# Editing a nanobody against a DUF2799 protein

The target was a DUF2799 domain-containing protein from Vibrionales.

Target sequence: MKKISYLTVFLLLGCSSVPQTAEEYWFGQGERFGSRGHNIETDALAKMKEKVPFNEAAYLDGYNKGISEYCDPFQAFEKGIRGVRYTGQCDEQKEVVMIKAEWQRGWDAFIGYDFGYK

Starting nanobody, numbered sequentially: EVQLVESGGGVVQPGGSLRLSCAASGFTFSLHAMYWYRQAAGIERELIASIKVDGGTDYVDSVKGRFTISRDNSENTMYLQMNSLRAEDTGLYYCAKRKKNYLGGAPPNPDDLYWGQGTLVTVSS

Modelled complex:
Amino acid sequence: MKKISYLTVFLLLGCSSVPQTAEEYWFGQGERFGSRGHNIETDALAKMKEKVPFNEAAYLDGYNKGISEYCDPFQAFEKGIRGVRYTGQCDEQKEVVMIKAEWQRGWDAFIGYDFGYK
Amino acid sequence: EVQLVESGGGVVQPGGSLRLSCAASGFTFSLHAMYWYRQAAGIERELIASIKVDGGTDYVDSVKGRFTISRDNSENTMYLQMNSLRAEDTGLYYCAKRKKNYLGGAPPNPDDLYWGQGTLVTVSS
């Protein structure tokens, strides 16, 4: 009896599948794009804004978190050697000097060019 | 698509002031860092001021304390307030933005920027 009544009241007040808020949505999308190193204003952004009211602050917060994860200095060489072009993705990061150096070292290996041997 | 239109240039005496504007369209202005460059005769364009998405600013030493960059995201407009103008400030003033923007940062190679057409500032008696 009490458990059934509690479940009934809970379903009325807070369904187990509460819809995602615009704030939660835009933070998640920002984080997704940032963690993949995408341009902050991708072509997809315009269409997403038509479907969900844009929360710029949440989007920027998510993007900042995601791009910080993407810009791991210990992964910069791997990005370069896989042929990912550095286009300024990590310019705002504290470790930017190390990141750019390691990325360039990976890129030089990707193109097979060795300035140290002739 | 992307358009950057500078205005507010003119002729001014040494010690005078001018306020430049850059009207932007074709992108979400509030998500982009913005830049002012200038070009004197016979010299390559030089970065003089930048403003980040969060409003943080940076200046070249020759204009610090005299120039102030600002932005109004509700008007899609960036400004450059120029005070205590000198003859060496004469030149074409350009606004610019990155073609690919992440959070801002130092401006890339000039080929990676969109440019306005420029507004002429002449400081002379």

All structures and binding effects here were computed, and experiments might show something different.

## T28K

The starting nanobody served as the first template, and its CDR1 mutant T28K was predicted to bind far more weakly. Binder T28 had hydrogen-bonded to target E41 and K49, with a further bond from its backbone to E41. The mutant could not be placed reliably on the target. A lysine might have paired with E41, but repulsion from K49 may have counted for more.

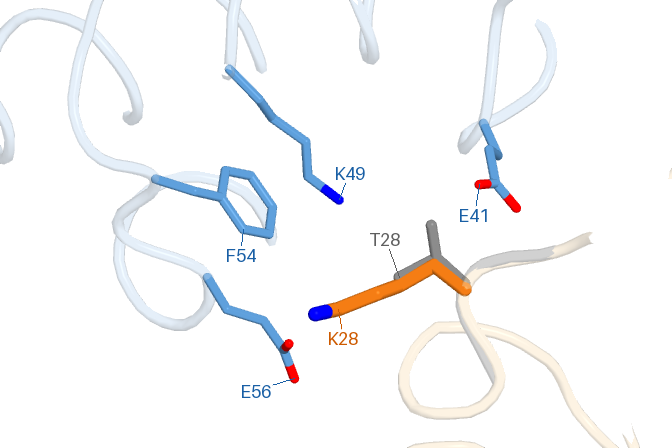
T28K overlaid on the template's pose, with the old side chain gray, the new one orange and target E41, K49, F54 and E56 blue. Dashes in these pictures mark polar contacts in a single prediction; the description keeps to bonds found in a majority of the models.

## K100G and L103I

Combining K100G and L103I in CDR3 gave a mutant that ranked far lower. Binder K100 had only grazed target N39 and T87, whereas L103 had rested against Y63, N64, I67 and E92. No dependable binding arrangement emerged. Glycine may have loosened the loop, or isoleucine's branch near the backbone may have fitted poorly; the effects could not be separated.

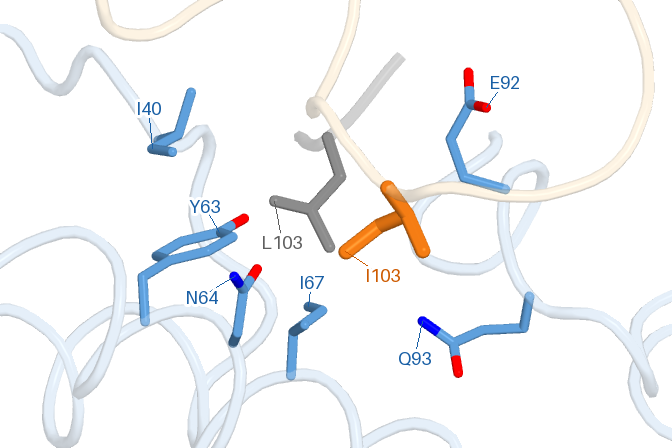
L103I near target I40, Y63, N64, I67 and E92.

## G105S

The CDR3 edit G105S was predicted to impair binding severely. The backbone of binder G105 had hydrogen-bonded to target E92, and with serine the nanobody's placement became uncertain. Glycine permits backbone angles that other residues disfavor, and the loop may have needed that freedom.

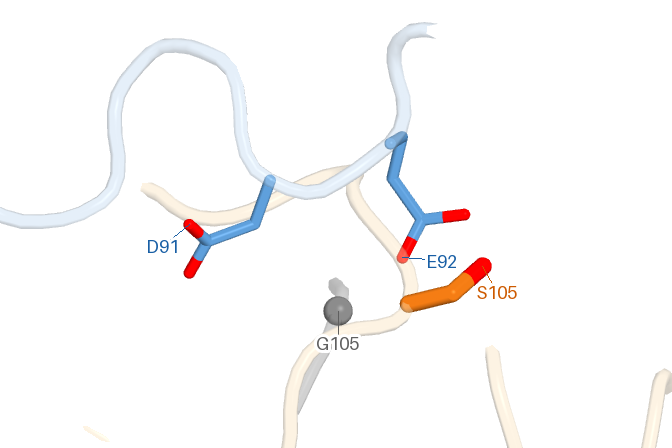
G105S overlaid on the template's pose beside target D91 and E92.

## L31I and N101T

With L31I in CDR1 and N101T in CDR3, the mutant was expected to be a weaker binder. Binder I31 still touched target L60 but exchanged E56 for I40. T101 preserved the backbone hydrogen bonds to target N39 and I40, along with the packing against I40. Elsewhere, binder H32 gained packing against E41, while L103 lost target I67 and E92. These shifts suggested a poorer fit without implicating either edit alone.

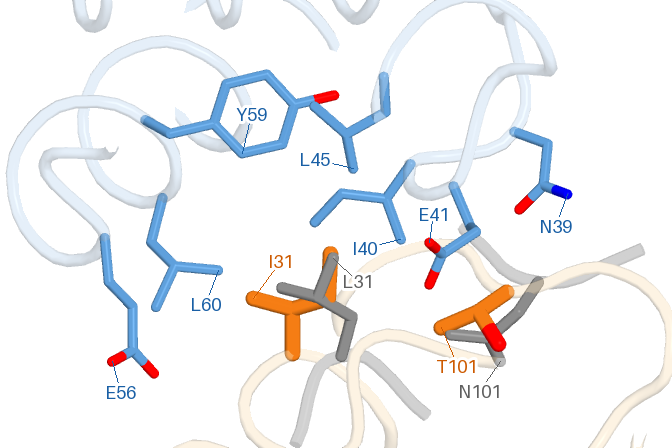
L31I and N101T among target N39, I40, E41, E56 and L60.

## G105Y

The CDR3 mutant G105Y ranked lower than the template. Its position on the target was unresolved, leaving the fate of the backbone bond to target E92 unknown. Tyrosine cost less than the much smaller serine had, so losing glycine seemed a likelier explanation than bulk alone.

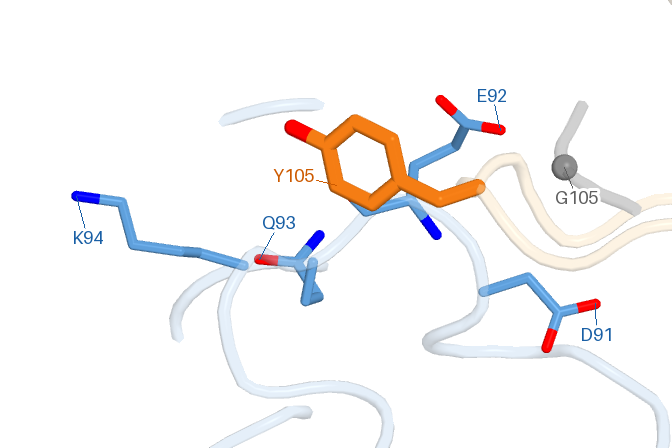
G105Y overlaid on the template's pose near target D91, E92, Q93 and K94.

## D58N and K100H

Together, D58N in CDR2 and K100H in CDR3 were predicted to improve binding, and both entered the template. Binder position 58 made no lasting target contact before or after. Where K100 had merely brushed target N39 and T87, H100 packed against T87. A compact ring may have settled on that loop more readily than a flexible lysine, although removing the charge at 58 could also have contributed.

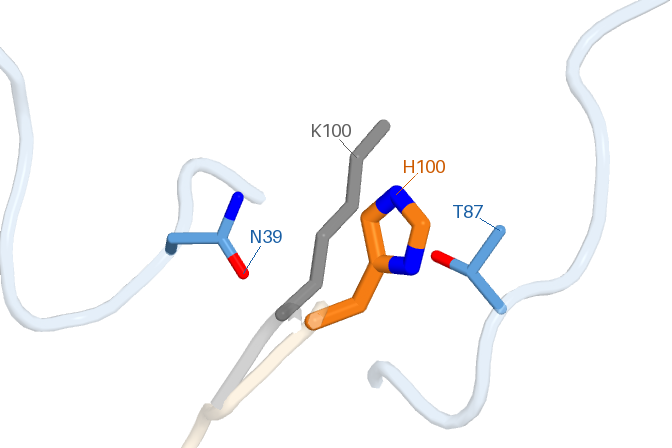
K100H beside target N39 and T87.

## G104R

Introducing G104R into CDR3 gave a mutant expected to be a much weaker binder. Binder G104 had made only glancing contact with target E92. Arginine could in principle have paired with that glutamate, but no trustworthy complex was obtained. The loop may have lacked the room or the geometry for a long side chain.

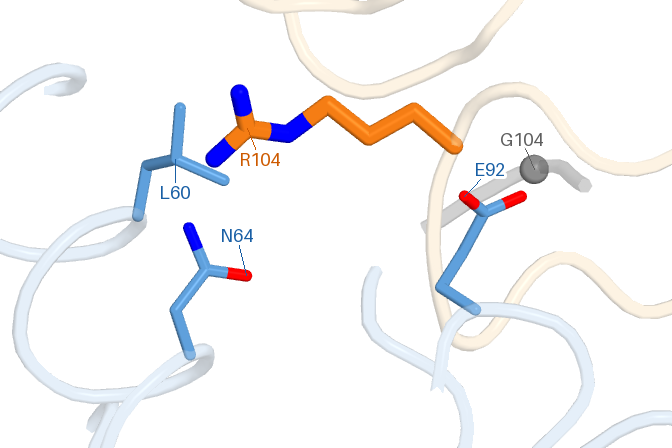
G104R near target L60, N64 and E92.

## L31M and G105V

The mutant carrying L31M in CDR1 and G105V in CDR3 was predicted to bind more weakly. Binder M31 retained target E56 and Y59 and reached I40, E41 and F54, but gave up L60. Binder V53 also lost L60, while L103 gained I40. V105 kept the backbone bond to target E92. Either the lost hydrophobic packing on L60 or strain from replacing glycine could have outweighed the new contacts.

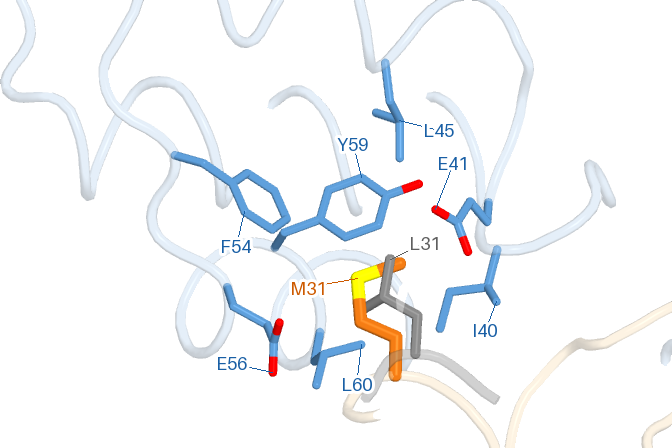
L31M among target I40, E41, F54, E56, Y59 and L60.

## T28M

The CDR1 mutant T28M was predicted to bind more tightly and became the template. Methionine gave up threonine's side-chain hydrogen bonds to target E41 and K49, kept the backbone bond to E41, and lay against E41, L45, K49 and F54. Its flexible, nonpolar chain probably suited the patch formed by L45, F54 and the carbon stems of the two charged residues. Here packing appeared to be worth more than the polar bonds it replaced.

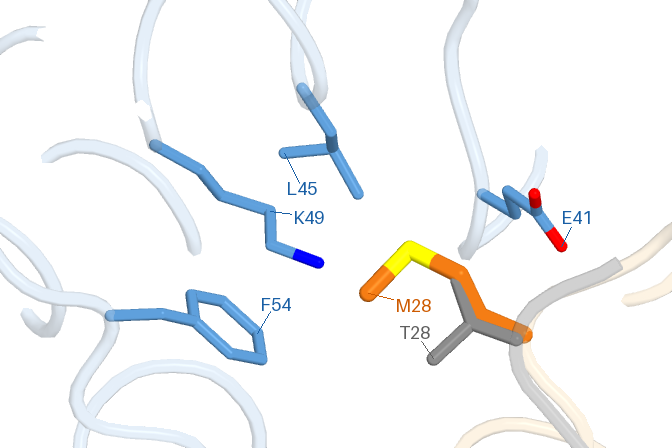
T28M beside target E41, L45, K49 and F54.

## Y102A

With Y102A in CDR3, the nanobody ranked far lower. Binder Y102 had lain across target H38, N39, G88 and Q89 and hydrogen-bonded to T87, bridging two loop segments. The alanine mutant found no convincing placement, presumably because a methyl group could not cover the surface that the ring had.

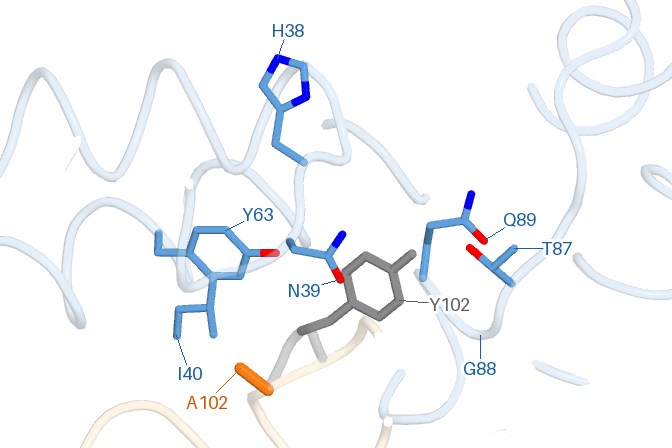
Y102A overlaid on the template's pose near target H38, N39, T87, G88 and Q89.

## M28T and R98N

Pairing the CDR1 reversion M28T with R98N in CDR3 left predicted binding about the same, and the template was kept. Binder T28 hydrogen-bonded to target E41 but lacked methionine's packing, and N98 lost arginine's salt bridge to D91. Binder L31, K52 and N101 gained packing on target I40, E92 and N39, respectively, while L31 lost Y59 and Y102 lost H38. Since threonine had previously ranked below methionine, R98N may have offset the reversion.

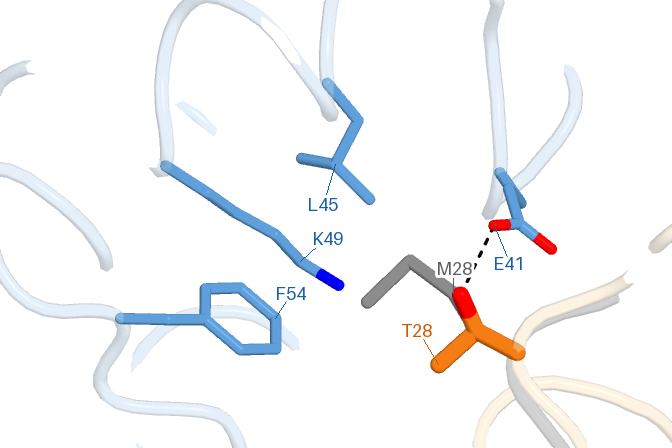
M28T beside target E41, L45, K49 and F54.

## H32R and L103F

The combination of H32R in CDR1 and L103F in CDR3 was predicted to impair binding greatly. Binder H32 had hydrogen-bonded to target E41, and L103 had leaned on the helix bearing Y63, N64 and I67. Both replacements were larger and could have crowded the interface, but without a reliable structure or single mutants the cause remained open.

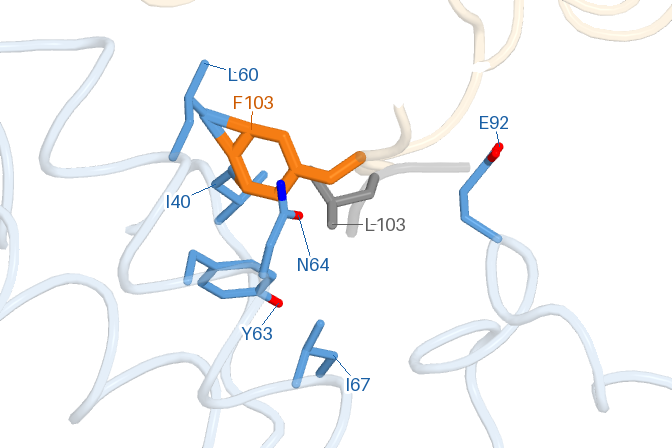
L103F near target I40, L60, Y63, N64 and I67.

## L31E

The CDR1 edit L31E was expected to make a far weaker binder. Binder L31 had nestled against target E56, Y59 and L60, whereas the mutant had no well-defined placement. Glutamate would have brought a negative charge onto a largely nonpolar surface next to E56, probably adding repulsion to the cost of shedding water.

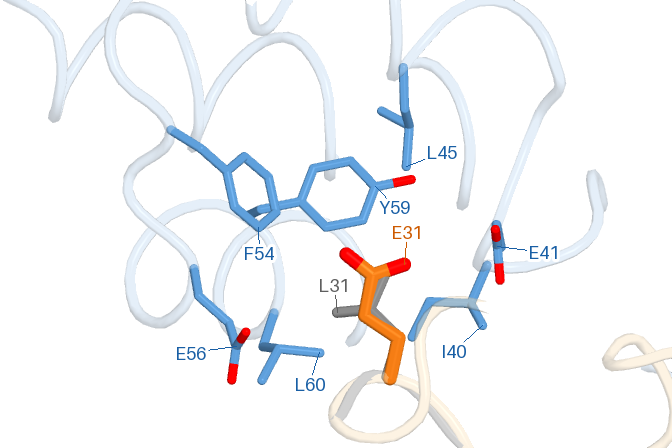
L31E overlaid on the template's pose near target I40, F54, E56, Y59 and L60.

## R98N and Y102F

The CDR3 double mutant with R98N and Y102F ranked higher, and both edits were carried forward. Binder N98 again made no salt bridge to target D91. F102 stayed against target N39, G88 and Q89 but lost the H38 contact and the hydrogen bond to T87. Binder N101 gained packing on N39 and I40, L31 exchanged Y59 for I40, and A106 lost a backbone bond to E92.

The salt bridge and the tyrosine hydroxyl were thus dispensable in this setting. Closer seating around target N39 and I40 may have explained the gain, but neither edit could be credited alone.

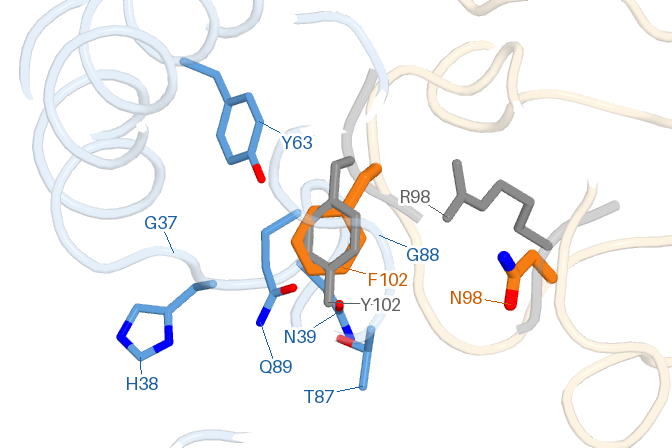
Y102F and R98N, with target H38, N39, T87, G88 and Q89.

## M28Y and G105N

With M28Y in CDR1 and G105N in CDR3, the mutant was predicted to bind much more weakly. Binder Y28 kept methionine's contacts except for target F54, and N105 retained the backbone bond to E92. However, binder K52 lost its salt bridge to E92, and N101 lost its backbone bonds to N39 and I40. New hydrogen bonds from H100 and N101 to the backbones of target T87 and I40 apparently did not compensate. Either edit could have caused these shifts.

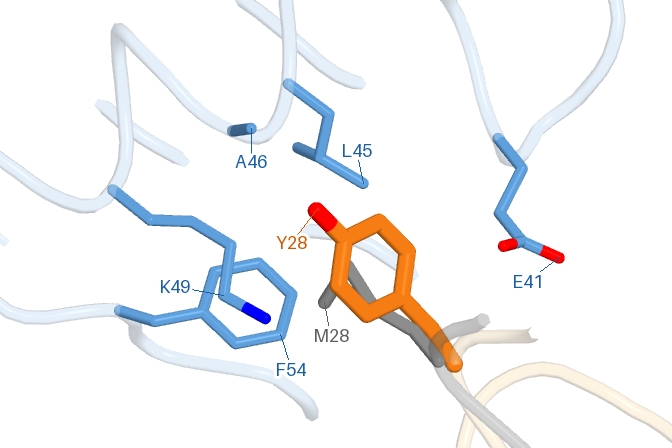
M28Y beside target E41, L45, A46, K49 and F54.

## G104K

G104K, in CDR3, ranked far lower than the template. Where glycine had hardly reached target E92, binder K104 packed against it and formed a backbone hydrogen bond. Meanwhile, binder K52 lost its salt bridge to E92, L31 lost F54, and N101 bonded to N39 through its side chain instead of its backbone. The local gain seemed to come at the expense of the wider interface, consistent with the result for arginine.

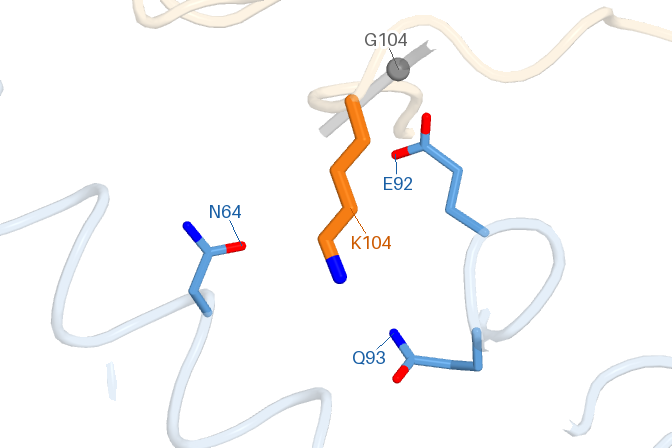
G104K near target N64, E92 and Q93, with the template overlaid on the mutant's pose.

## H100K and F102Y

The CDR3 reversions H100K and F102Y were predicted to impair binding sharply, so the template stood. Binder H100 had contacted target T87, and F102 had covered N39, G88 and Q89; the mutant could not be positioned with confidence. The result favored H100 and F102 as a pair. Because the starting nanobody had accommodated both restored residues, the contacts did not explain the size of the drop.

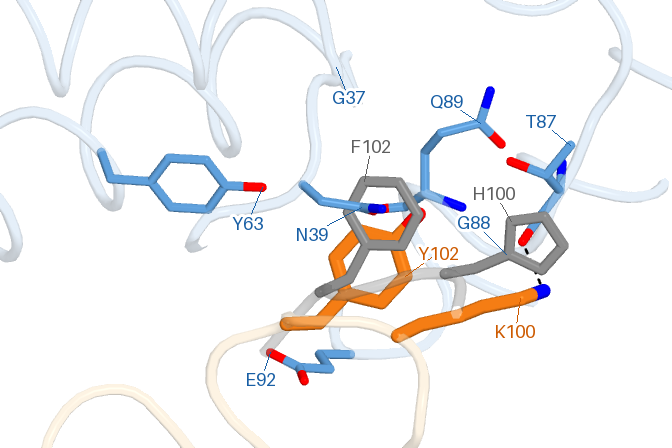
F102Y and H100K near target N39, Y63, T87, G88 and Q89.

## The design with T28M, D58N, R98N, K100H and Y102F

The best design carried these five edits. It ranked far higher than the starting nanobody, and its interface was predicted with confidence.

Final sequence: EVQLVESGGGVVQPGGSLRLSCAASGFMFSLHAMYWYRQAAGIERELIASIKVDGGTNYVDSVKGRFTISRDNSENTMYLQMNSLRAEDTGLYYCAKNKHNFLGGAPPNPDDLYWGQGTLVTVSS

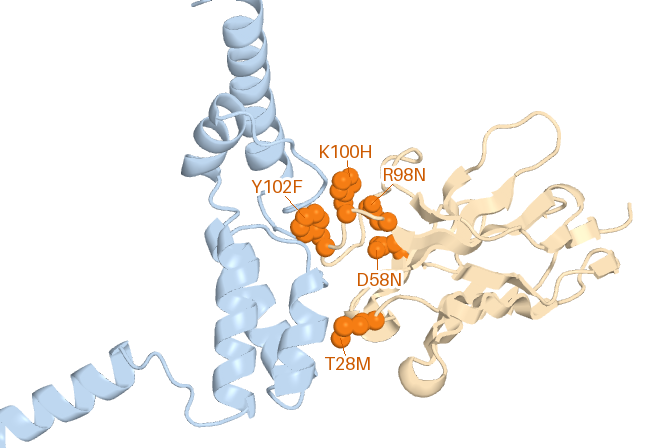
The final complex, with the target pale blue, the binder pale orange and the side chains that differ from the start as orange spheres.

## What the predictions favored

In CDR1, the predictions favored a flexible nonpolar side chain at 28, with methionine reaching target L45 and F54, and leucine at 31 against I40, F54, E56 and L60. Binder S30 and H32 supplied hydrogen bonds to target E56 and E41. In CDR2, K52 paired with target E92 and V53 touched L60. Neither was edited, but mutants that lost those contacts ranked lower.

In CDR3, the preferred combination was histidine at 100 against target T87, the backbone of N101 bonded to N39 and I40, and an aromatic ring at 102 across N39, G88 and Q89. Neither a hydroxyl on that ring nor arginine at 98 was required. Leucine remained the safest choice at 103, where it ended up against target I40, although alternatives were tested only in double mutants.

The predictions argued against lysine at binder position 28, a negative charge at 31 and removal of the ring at 102. They also favored keeping glycine at 104 and 105: every mutant that replaced either ranked lower, even when it made a backbone bond to target E92.